# Mutating a minibinder against an archaeal peptidyl-prolyl isomerase

The target is a peptidyl-prolyl cis-trans isomerase from Archaea.

Target sequence: MVNEGDTITVNYIGQLEDGTIFDTSLEDIAKEAGQYNPAREYSPLGFTVGAGQMIKGFDNGVIGMEIGEERTVTIPAAEAYGEYDEELVQPIEINHLKEMGIEPEVGMPLYTQHGQVTVAKMNDTHAFIDYNHHLAGKTLVFKITLVSIGQE

Starting binder sequence: QDILDKFKKFLEKKGYDKLLPIYEEFKSLWDKGEYVAAQQLKKKFSKKDVEEFFNLFEKFQGPNFSYLYQ

Predicted starting complex, target first:
């Protein structure tokens, strides 16, 4: 069974509470969900349990699994990508964006060195940029299958 | 680990050579530490090619790459 310190491989399907699939290790599932990435090699996910490689709830949720076991793990936001933080919604003057050649619109993606962000809302003078992770505040549901347990 | 260097190599390996000029302009804006939007690139490049570039980039840096060390 899985213990802290084990190196394991798993297959998983990650869903929001409403069943929307946001990530998976399974190519066929990714295609069905409209999320297939041809640059990705779909294979069981490998990681070392307790090494901080995965979100906390995922890392904890595999403890005690046996090879071939399927487990559904529900992960609250605090153990996933964090709570939604209103302080990460930051104003910028619309005129400043226009000086860069950007006419902002609600829902518009912007690309930064810290990741892709979106224009969450606007008033007459400011656009409000949402820097939250897009899964912030979300409870995540993972269907996990343990494929292997390795040494070390 | 520079996500842009990996993306450039992806474009080259998959035969997206027509998008490399767009990549260079995108990288120039990105390196300034400012916001980059597709609108800025549509001033120099065709709308179709810019949209293709960003569709690929969004997939390249999406959750499938950022969640897990893969």
């Amino acid at each position: 069974m899985v213990n802290e310190g084990d190196t394991i491989t798993v297959n998983y399907i990650g869903q929001l509470e409403d069943g929307t699939i946001f990530d998976t290790s399974l190519e066929d599932i990714a295609k069905e969900a409209g999320q297939y990435n041809p640059a990705r090699e779909y294979s069981p996910l490998g990681f070392t349990v307790g090494a901080g490689q995965m979100i906390k709830g995922f890392d904890n949720g595999v403890i005690g699994m046996e090879i071939g076991e399927e487990r559904t793990v529900t992960i609250p936001a605090a153990e996933a990508y964090g709570e939604y933080d209103e302080e990460l919604v930051q104003p910028i003057e619309i005129n400043h964006l226009k000086e860069m050649g950007i006419e902002p619109e609600v829902g518009m993606p912007l690309y930064t060195q810290h990741g892709q962000v979106t224009v969450a809302k606007m008033n007459d003078t400011h656009a409000f940029i949402d820097y939250n992770h897009h899964l912030a505040g979300k409870t995540l549901v993972f269907k996990i299958t343990l494929v292997s347990i390795g040494q070390e | 680990q520079d996500i842009l260097d990996k993306f450039k190599k992806f474009l080259e390996k998959k035969g997206y050579d027509k998008l490399l000029p767009i990549y260079e302009e995108f990288k120039s804006l990105w390196d300034k530490g400012e916001y980059v939007a597709a609108q800025q690139l549509k001033k120099k490049f065709s709308k179709k090619d810019v949209e293709e570039f960003f569709n690929l980039f969004e997939k390249f840096q999406g959750p499938n790459f950022s969640y897990l060390y893969q």

Every structure and binding effect described here is computed, not measured.

## The binder's second helix and central loop

Binder D2 makes no lasting contact with the target, while F26, in the second helix, rests against target Y111. Can D2->S and F26->A together be regarded as beneficial for engaging the target?

Yes, they are predicted to be beneficial, and this variant becomes the running best. Neither new residue holds a contact, but binder W30 trades its hydrogen bond with target Q113 for one to the Y111 backbone. Removing the phenyl ring may let W30 settle differently, though neither mutation is tested alone.

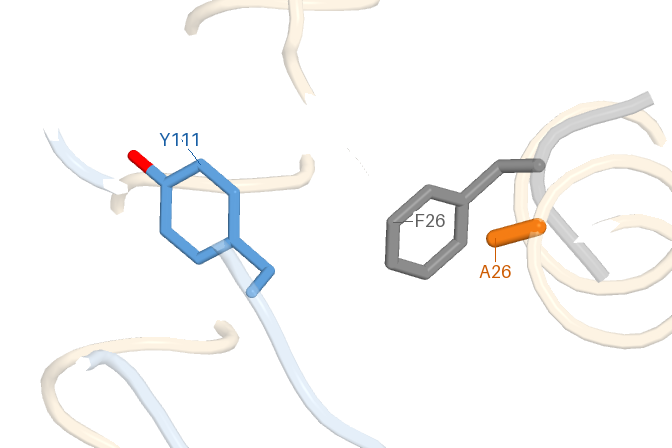
F26->A beside target Y111, with the old side chain gray, the new one orange and the target blue. Throughout, dashed lines are the polar contacts of just the one model drawn; the text goes by what most predictions agree on, which may be fewer bonds.

In the binder's central loop, E34 hydrogen-bonds to target Y131. After E34->A, how well does this binder bind?

Probably far less well than before. The prediction no longer places the binder with confidence. Alanine may be too short to support this edge of the interface, but an uncertain structure cannot establish why.

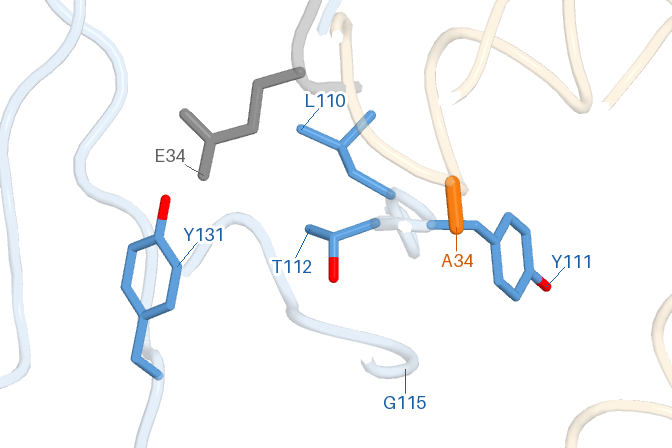
E34->A overlaid on the earlier pose, with target L110, Y111, T112, G115 and Y131.

Binder V36 pairs with target Y111 through a backbone-to-backbone hydrogen bond. Does V36->I help or hurt?

Neither, by prediction, so valine stays. Isoleucine keeps the bond and adds some packing against Y111. The position seems to work mainly through its main chain, which either beta-branched residue can present.

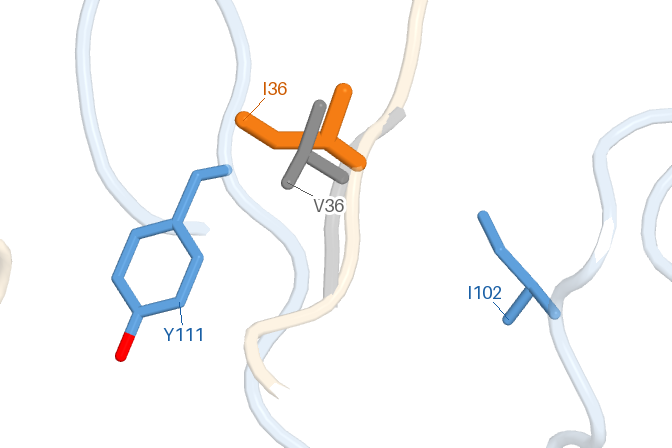
V36->I with target I102 and Y111.

Next along the loop, binder A37 sits against target I102. Can A37->F be regarded as beneficial?

No, it is predicted to be strongly detrimental. The ring reaches target L97, I102, M108 and L110, but binder Y35 loses L97 and binder Q40 loses its hydrogen bond to the target M100 backbone. Even on a hydrophobic surface, extra bulk can probably push neighbours out of place.

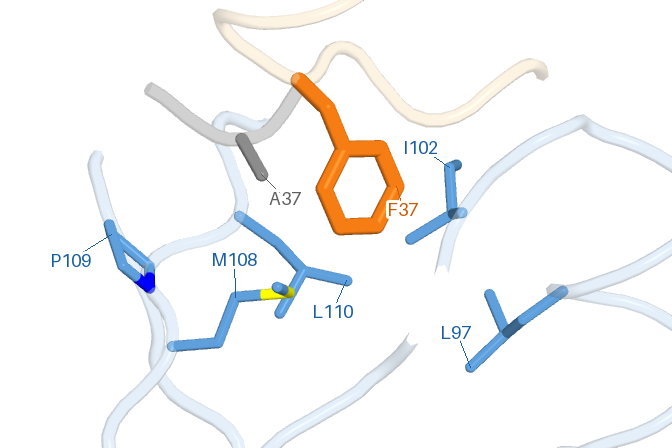
A37->F among target L97, I102, M108, P109 and L110.

## The fourth helix and the tail

Binder E58, in the fourth helix, hydrogen-bonds to target Y111 and lies against Y111 and Q116. In the binder's C-terminal tail, S66 hydrogen-bonds to target Y12 and D23. After E58->F and S66->H, how well does this binder bind?

Probably much less well. Binder F58 retains only the Q116 contact, and H66 makes a backbone hydrogen bond to target Y81 in place of the serine's bonds. Binder F57 also leaves target Y111. Both sites give up polar pairings, so either mutation could be responsible.

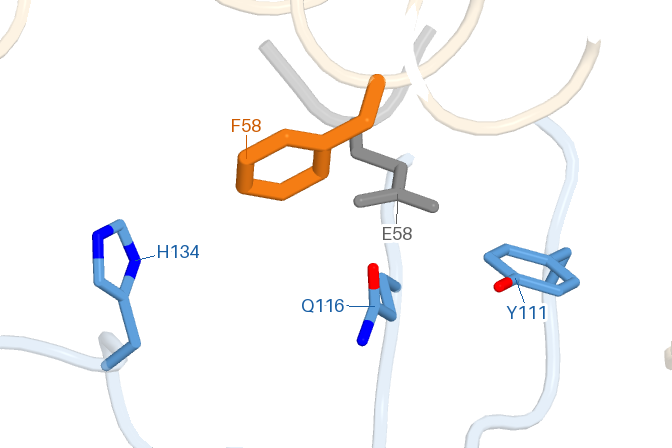
E58->F with target Y111, Q116 and H134.

Binder Y67 lies against target D23 and H134, and forms backbone hydrogen bonds with D23 and Y81. Does Y67->L help or hurt?

It hurts predicted binding. Leucine keeps no stable contact, and binder F65 and Y69 lose their packing on target A39 and L45, respectively. The tyrosine probably helps seat the surrounding tail.

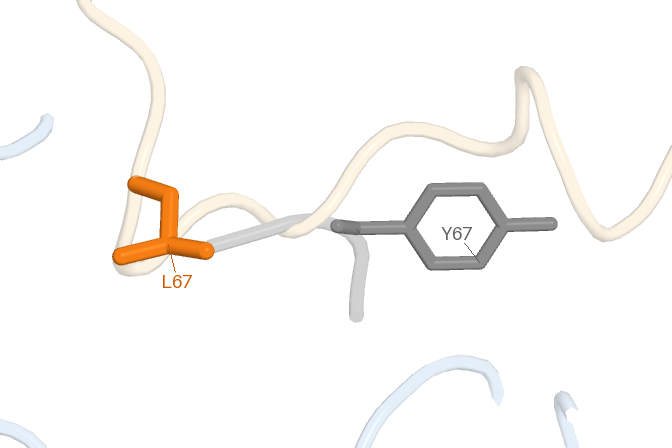
A close-up of Y67->L, with the old binder overlaid on the new pose.

## The central loop and the aromatic contacts

Binder Y35 nestles among target I92, L97, M100, L110, T112, V117, I129 and Y131, and hydrogen-bonds to Y131. Can Y35->L be regarded as beneficial?

Yes, the prediction improves, and Y35->L joins the running best. Leucine only grazes this largely hydrophobic patch, while binder Q40 gains a contact with target G101. A smaller side chain may let the loop sit more comfortably, but the contacts alone do not explain the gain.

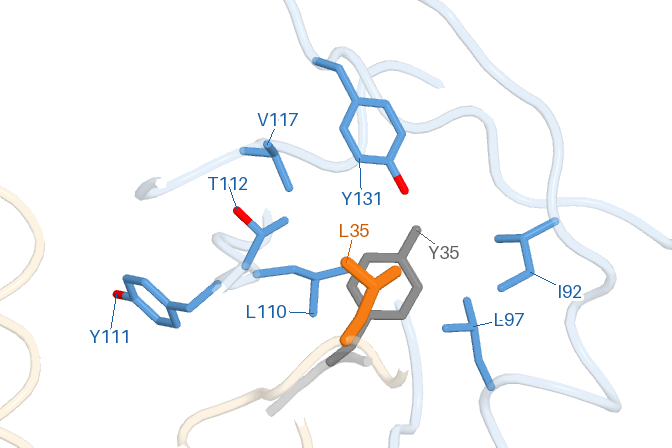
Y35->L with target I92, L97, L110, Y111, T112, V117 and Y131.

Near the end of the tail, binder Y69 covers target L45 and M54 and hydrogen-bonds to the G46 backbone. After Y69->N, how well does this binder bind?

Probably far less well. Asparagine finds no lasting partner, the binder shifts, and its N64 and F65 lose their hold on target R40. A short polar amide is likely a poor substitute for a ring lying over leucine and methionine.

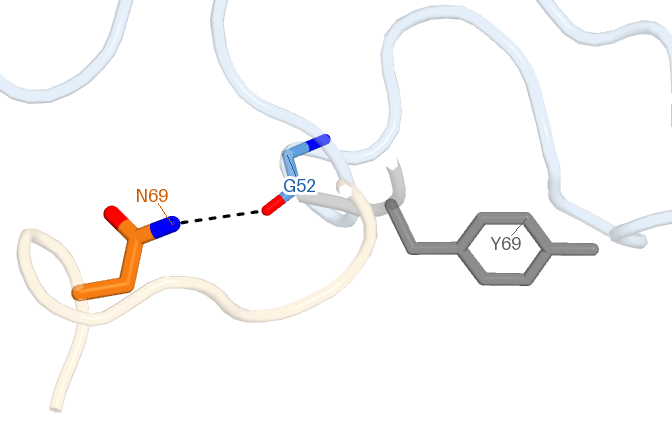
Y69->N near target G52, with the old binder overlaid on the new pose.

Binder W30 lies along target Y111, T112 and Q113 and hydrogen-bonds to the Y111 backbone. Does W30->Y help or hurt?

It hurts, and the predicted loss is large. Tyrosine still touches T112 and Q113 and hydrogen-bonds to Q113, but it loses Y111 altogether. The indole's broad face and NH donor seem to fit this stretch in a way that another aromatic ring need not.

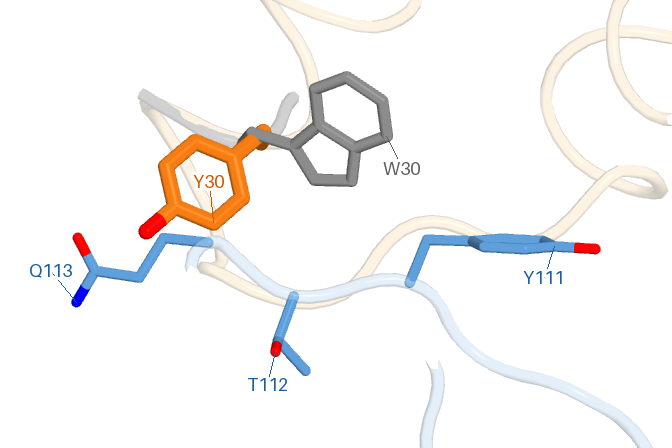
W30->Y with target Y111, T112 and Q113, the old binder overlaid on the new pose.

Binder V36, now next to L35, still shares a backbone hydrogen bond with target Y111. Can V36->I be regarded as beneficial in this setting?

No, it is predicted to be inconsequential and is not kept. The bond persists. Binder L35 gains contact with target L110 and Y131, while binder E34 and Q40 lose target M100 and G101, respectively. These small exchanges may simply cancel.

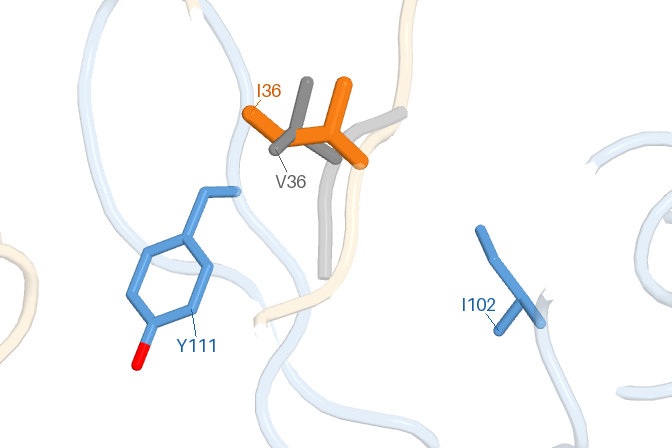
V36->I in the L35 binder, with target I102 and Y111.

In the running best, binder E34 rests against target M100. After E34->M, how well does this binder bind?

Probably about as well as before, so glutamate remains. Methionine keeps the M100 contact. Set beside the alanine result, this suggests that length matters more than charge, although alanine was tried before Y35->L.

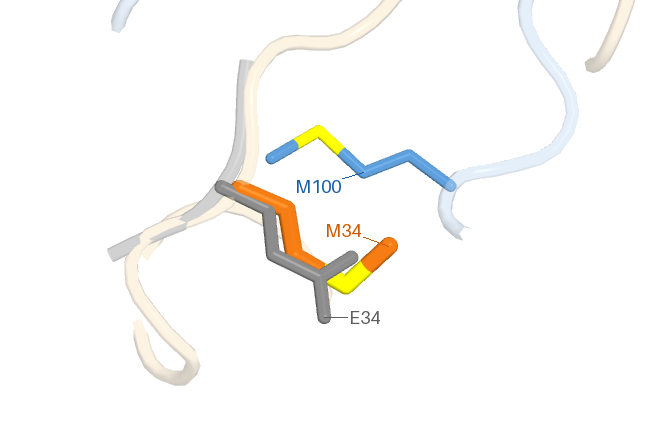
E34->M beside target M100.

## The loop beyond the fourth helix

Binder Q61, where the tail begins, has no persistent partner on the target. Does Q61->E help or hurt?

It helps predicted binding and is carried into the running best. E61 hydrogen-bonds to target H133 and rests against it. Binder N64 gains a hydrogen bond to the target E41 backbone, and binder L35 meets target Y131. A carboxylate is a good acceptor for a histidine NH, and this pairing may steady the tail.

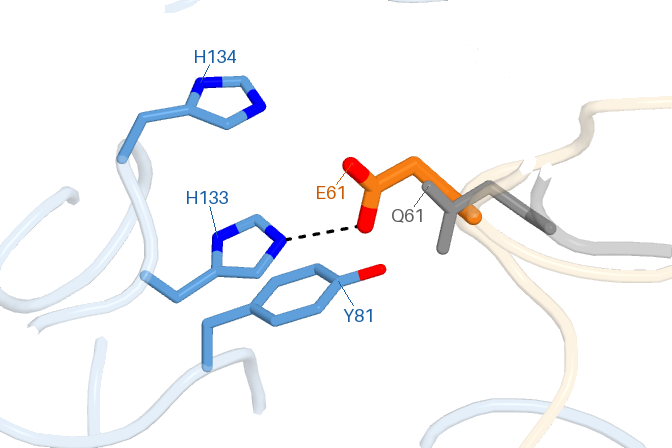
Q61->E with target Y81, H133 and H134.

Binder Y67 now fits among target F22, D23, Y81, H133, H134 and L135, with backbone hydrogen bonds to D23 and Y81 and a further bond to H134. Binder Y69 lies on target L45 and M54. Can Y67->W and Y69->I together be regarded as beneficial?

No, the pair is predicted to be detrimental. W67 keeps F22, D23 and the Y81 backbone bond but loses both histidines, and I69 merely brushes target Q53 and M54. The bond from binder E61 to target H133 also disappears. Both replacements seem to fit less well, and their effects cannot be separated.

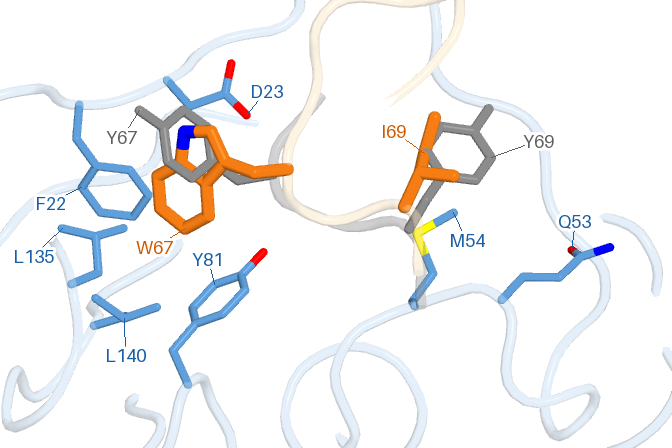
Y67->W and Y69->I with target F22, D23, Q53, M54, Y81, L135 and L140.

Binder F65 leans on target A39 and R40. After F65->Y, how well does this binder bind?

Probably much less well. Y65 keeps those contacts, reaches target N37 and makes a backbone hydrogen bond with R40. However, binder E61 loses its bond to target H133, and binder L35 leaves target Y131. Accommodating the hydroxyl may disturb the tail, though the local contacts do not account for so large a drop.

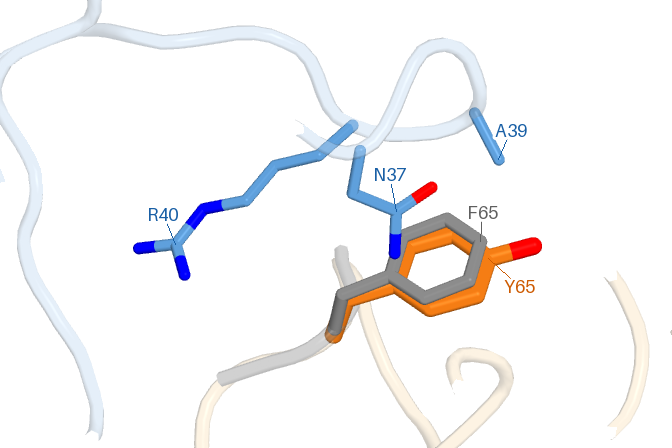
F65->Y with target N37, A39 and R40.

Binder E61 touches and hydrogen-bonds to target H133. Does E61->R help or hurt?

It hurts in the prediction. Arginine only skims target H134, binder N64 lets go of target E41, and binder Y67 loses its packing on target Y81. Since glutamate outperforms both glutamine and arginine, the site appears to prefer a negatively charged acceptor.

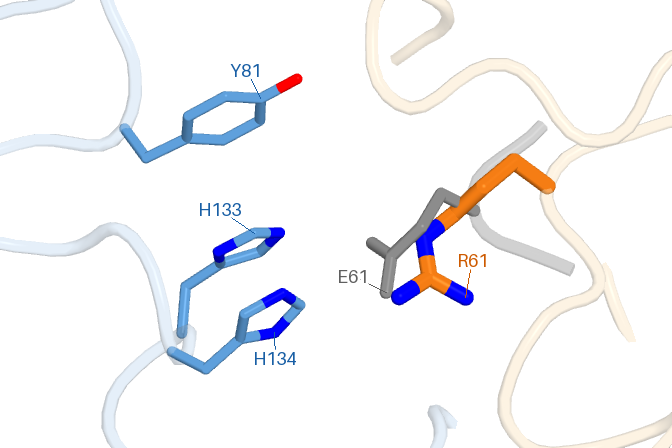
E61->R with target Y81, H133 and H134.

With E61 in place, binder Y69 still covers target L45 and M54. Can Y69->N be regarded as beneficial here?

No, it is again predicted to be strongly detrimental. Asparagine scarcely reaches M54, the binder moves, and its N64 loses hydrogen bonds with target R40 and E41. The added histidine contact apparently cannot make up for the missing ring.

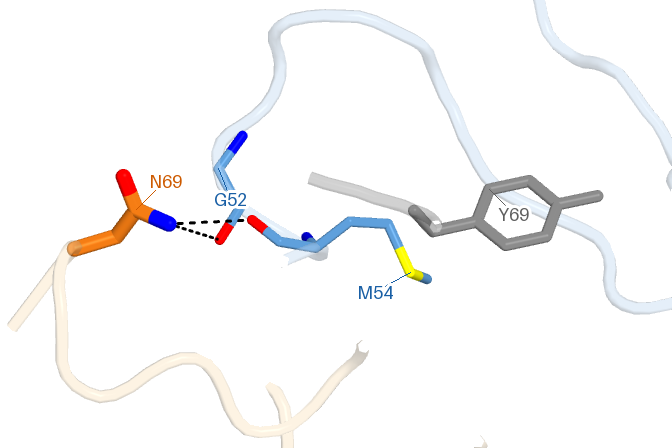
Y69->N with target G52 and M54, the old binder overlaid on the new pose.

Binder E34 rests on target M100, and binder Y69 on target L45 and M54. After E34->M and Y69->R, how well does this binder bind?

Probably far less well. M34 keeps M100. R69 touches M54 and hydrogen-bonds to the target G46 backbone but gives up L45, and binder E61 loses its bond to target H133. E34->M alone was neutral in an earlier background, so arginine is the likelier cause, perhaps because it covers a hydrophobic surface poorly.

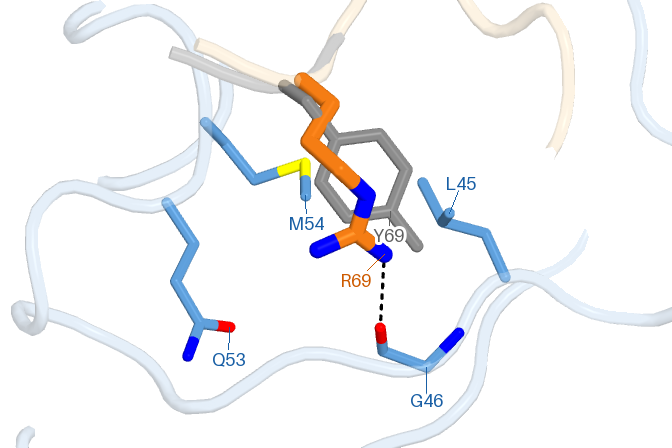
Y69->R with target L45, G46, Q53 and M54.

## The whole interface

The best design overall carries D2->S, F26->A, Y35->L and Q61->E. It is predicted to bind far better than the starting design, with a confidently modelled interface.

Final binder sequence: QSILDKFKKFLEKKGYDKLLPIYEEAKSLWDKGELVAAQQLKKKFSKKDVEEFFNLFEKFEGPNFSYLYQ

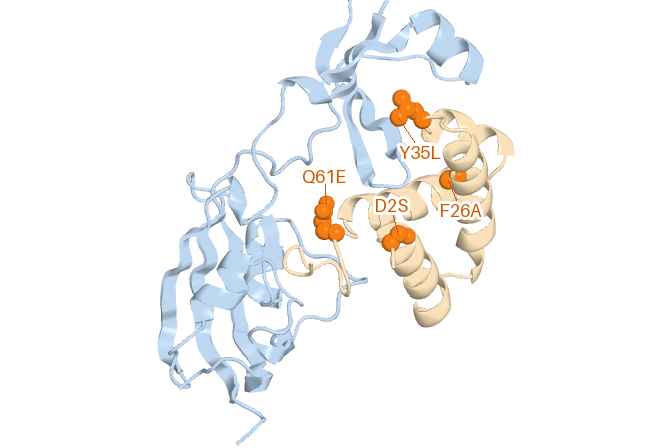
The final complex, with the target pale blue, the binder pale orange and the side chains that differ from the start as orange spheres.

The predictions favor a binder that grips two regions. Around target Y111, they favor tryptophan at binder position 30 and a backbone hydrogen bond from position 36, where valine and isoleucine serve equally. Binder F54, F57 and E58 also meet Y111. On the adjoining hydrophobic patch, they favor a long side chain at binder position 34, leucine over tyrosine at 35, and a small residue at 37.

In the tail, the predictions favor glutamate at 61 facing target H133, phenylalanine at 65 against target A39 and R40, tyrosine at 67 beside target Y81 and the histidines, and tyrosine at 69 over target L45 and M54. Binder S66 supplies hydrogen bonds to target Y12 and D23, but its contribution is never isolated.

They disfavor trimming binder position 34 to alanine, crowding 37, reversing the charge at 61, and swapping the aromatic residues at 30, 65, 67 and 69, even for similar rings. A new local contact is expected to help only when the rest of the interface stays seated.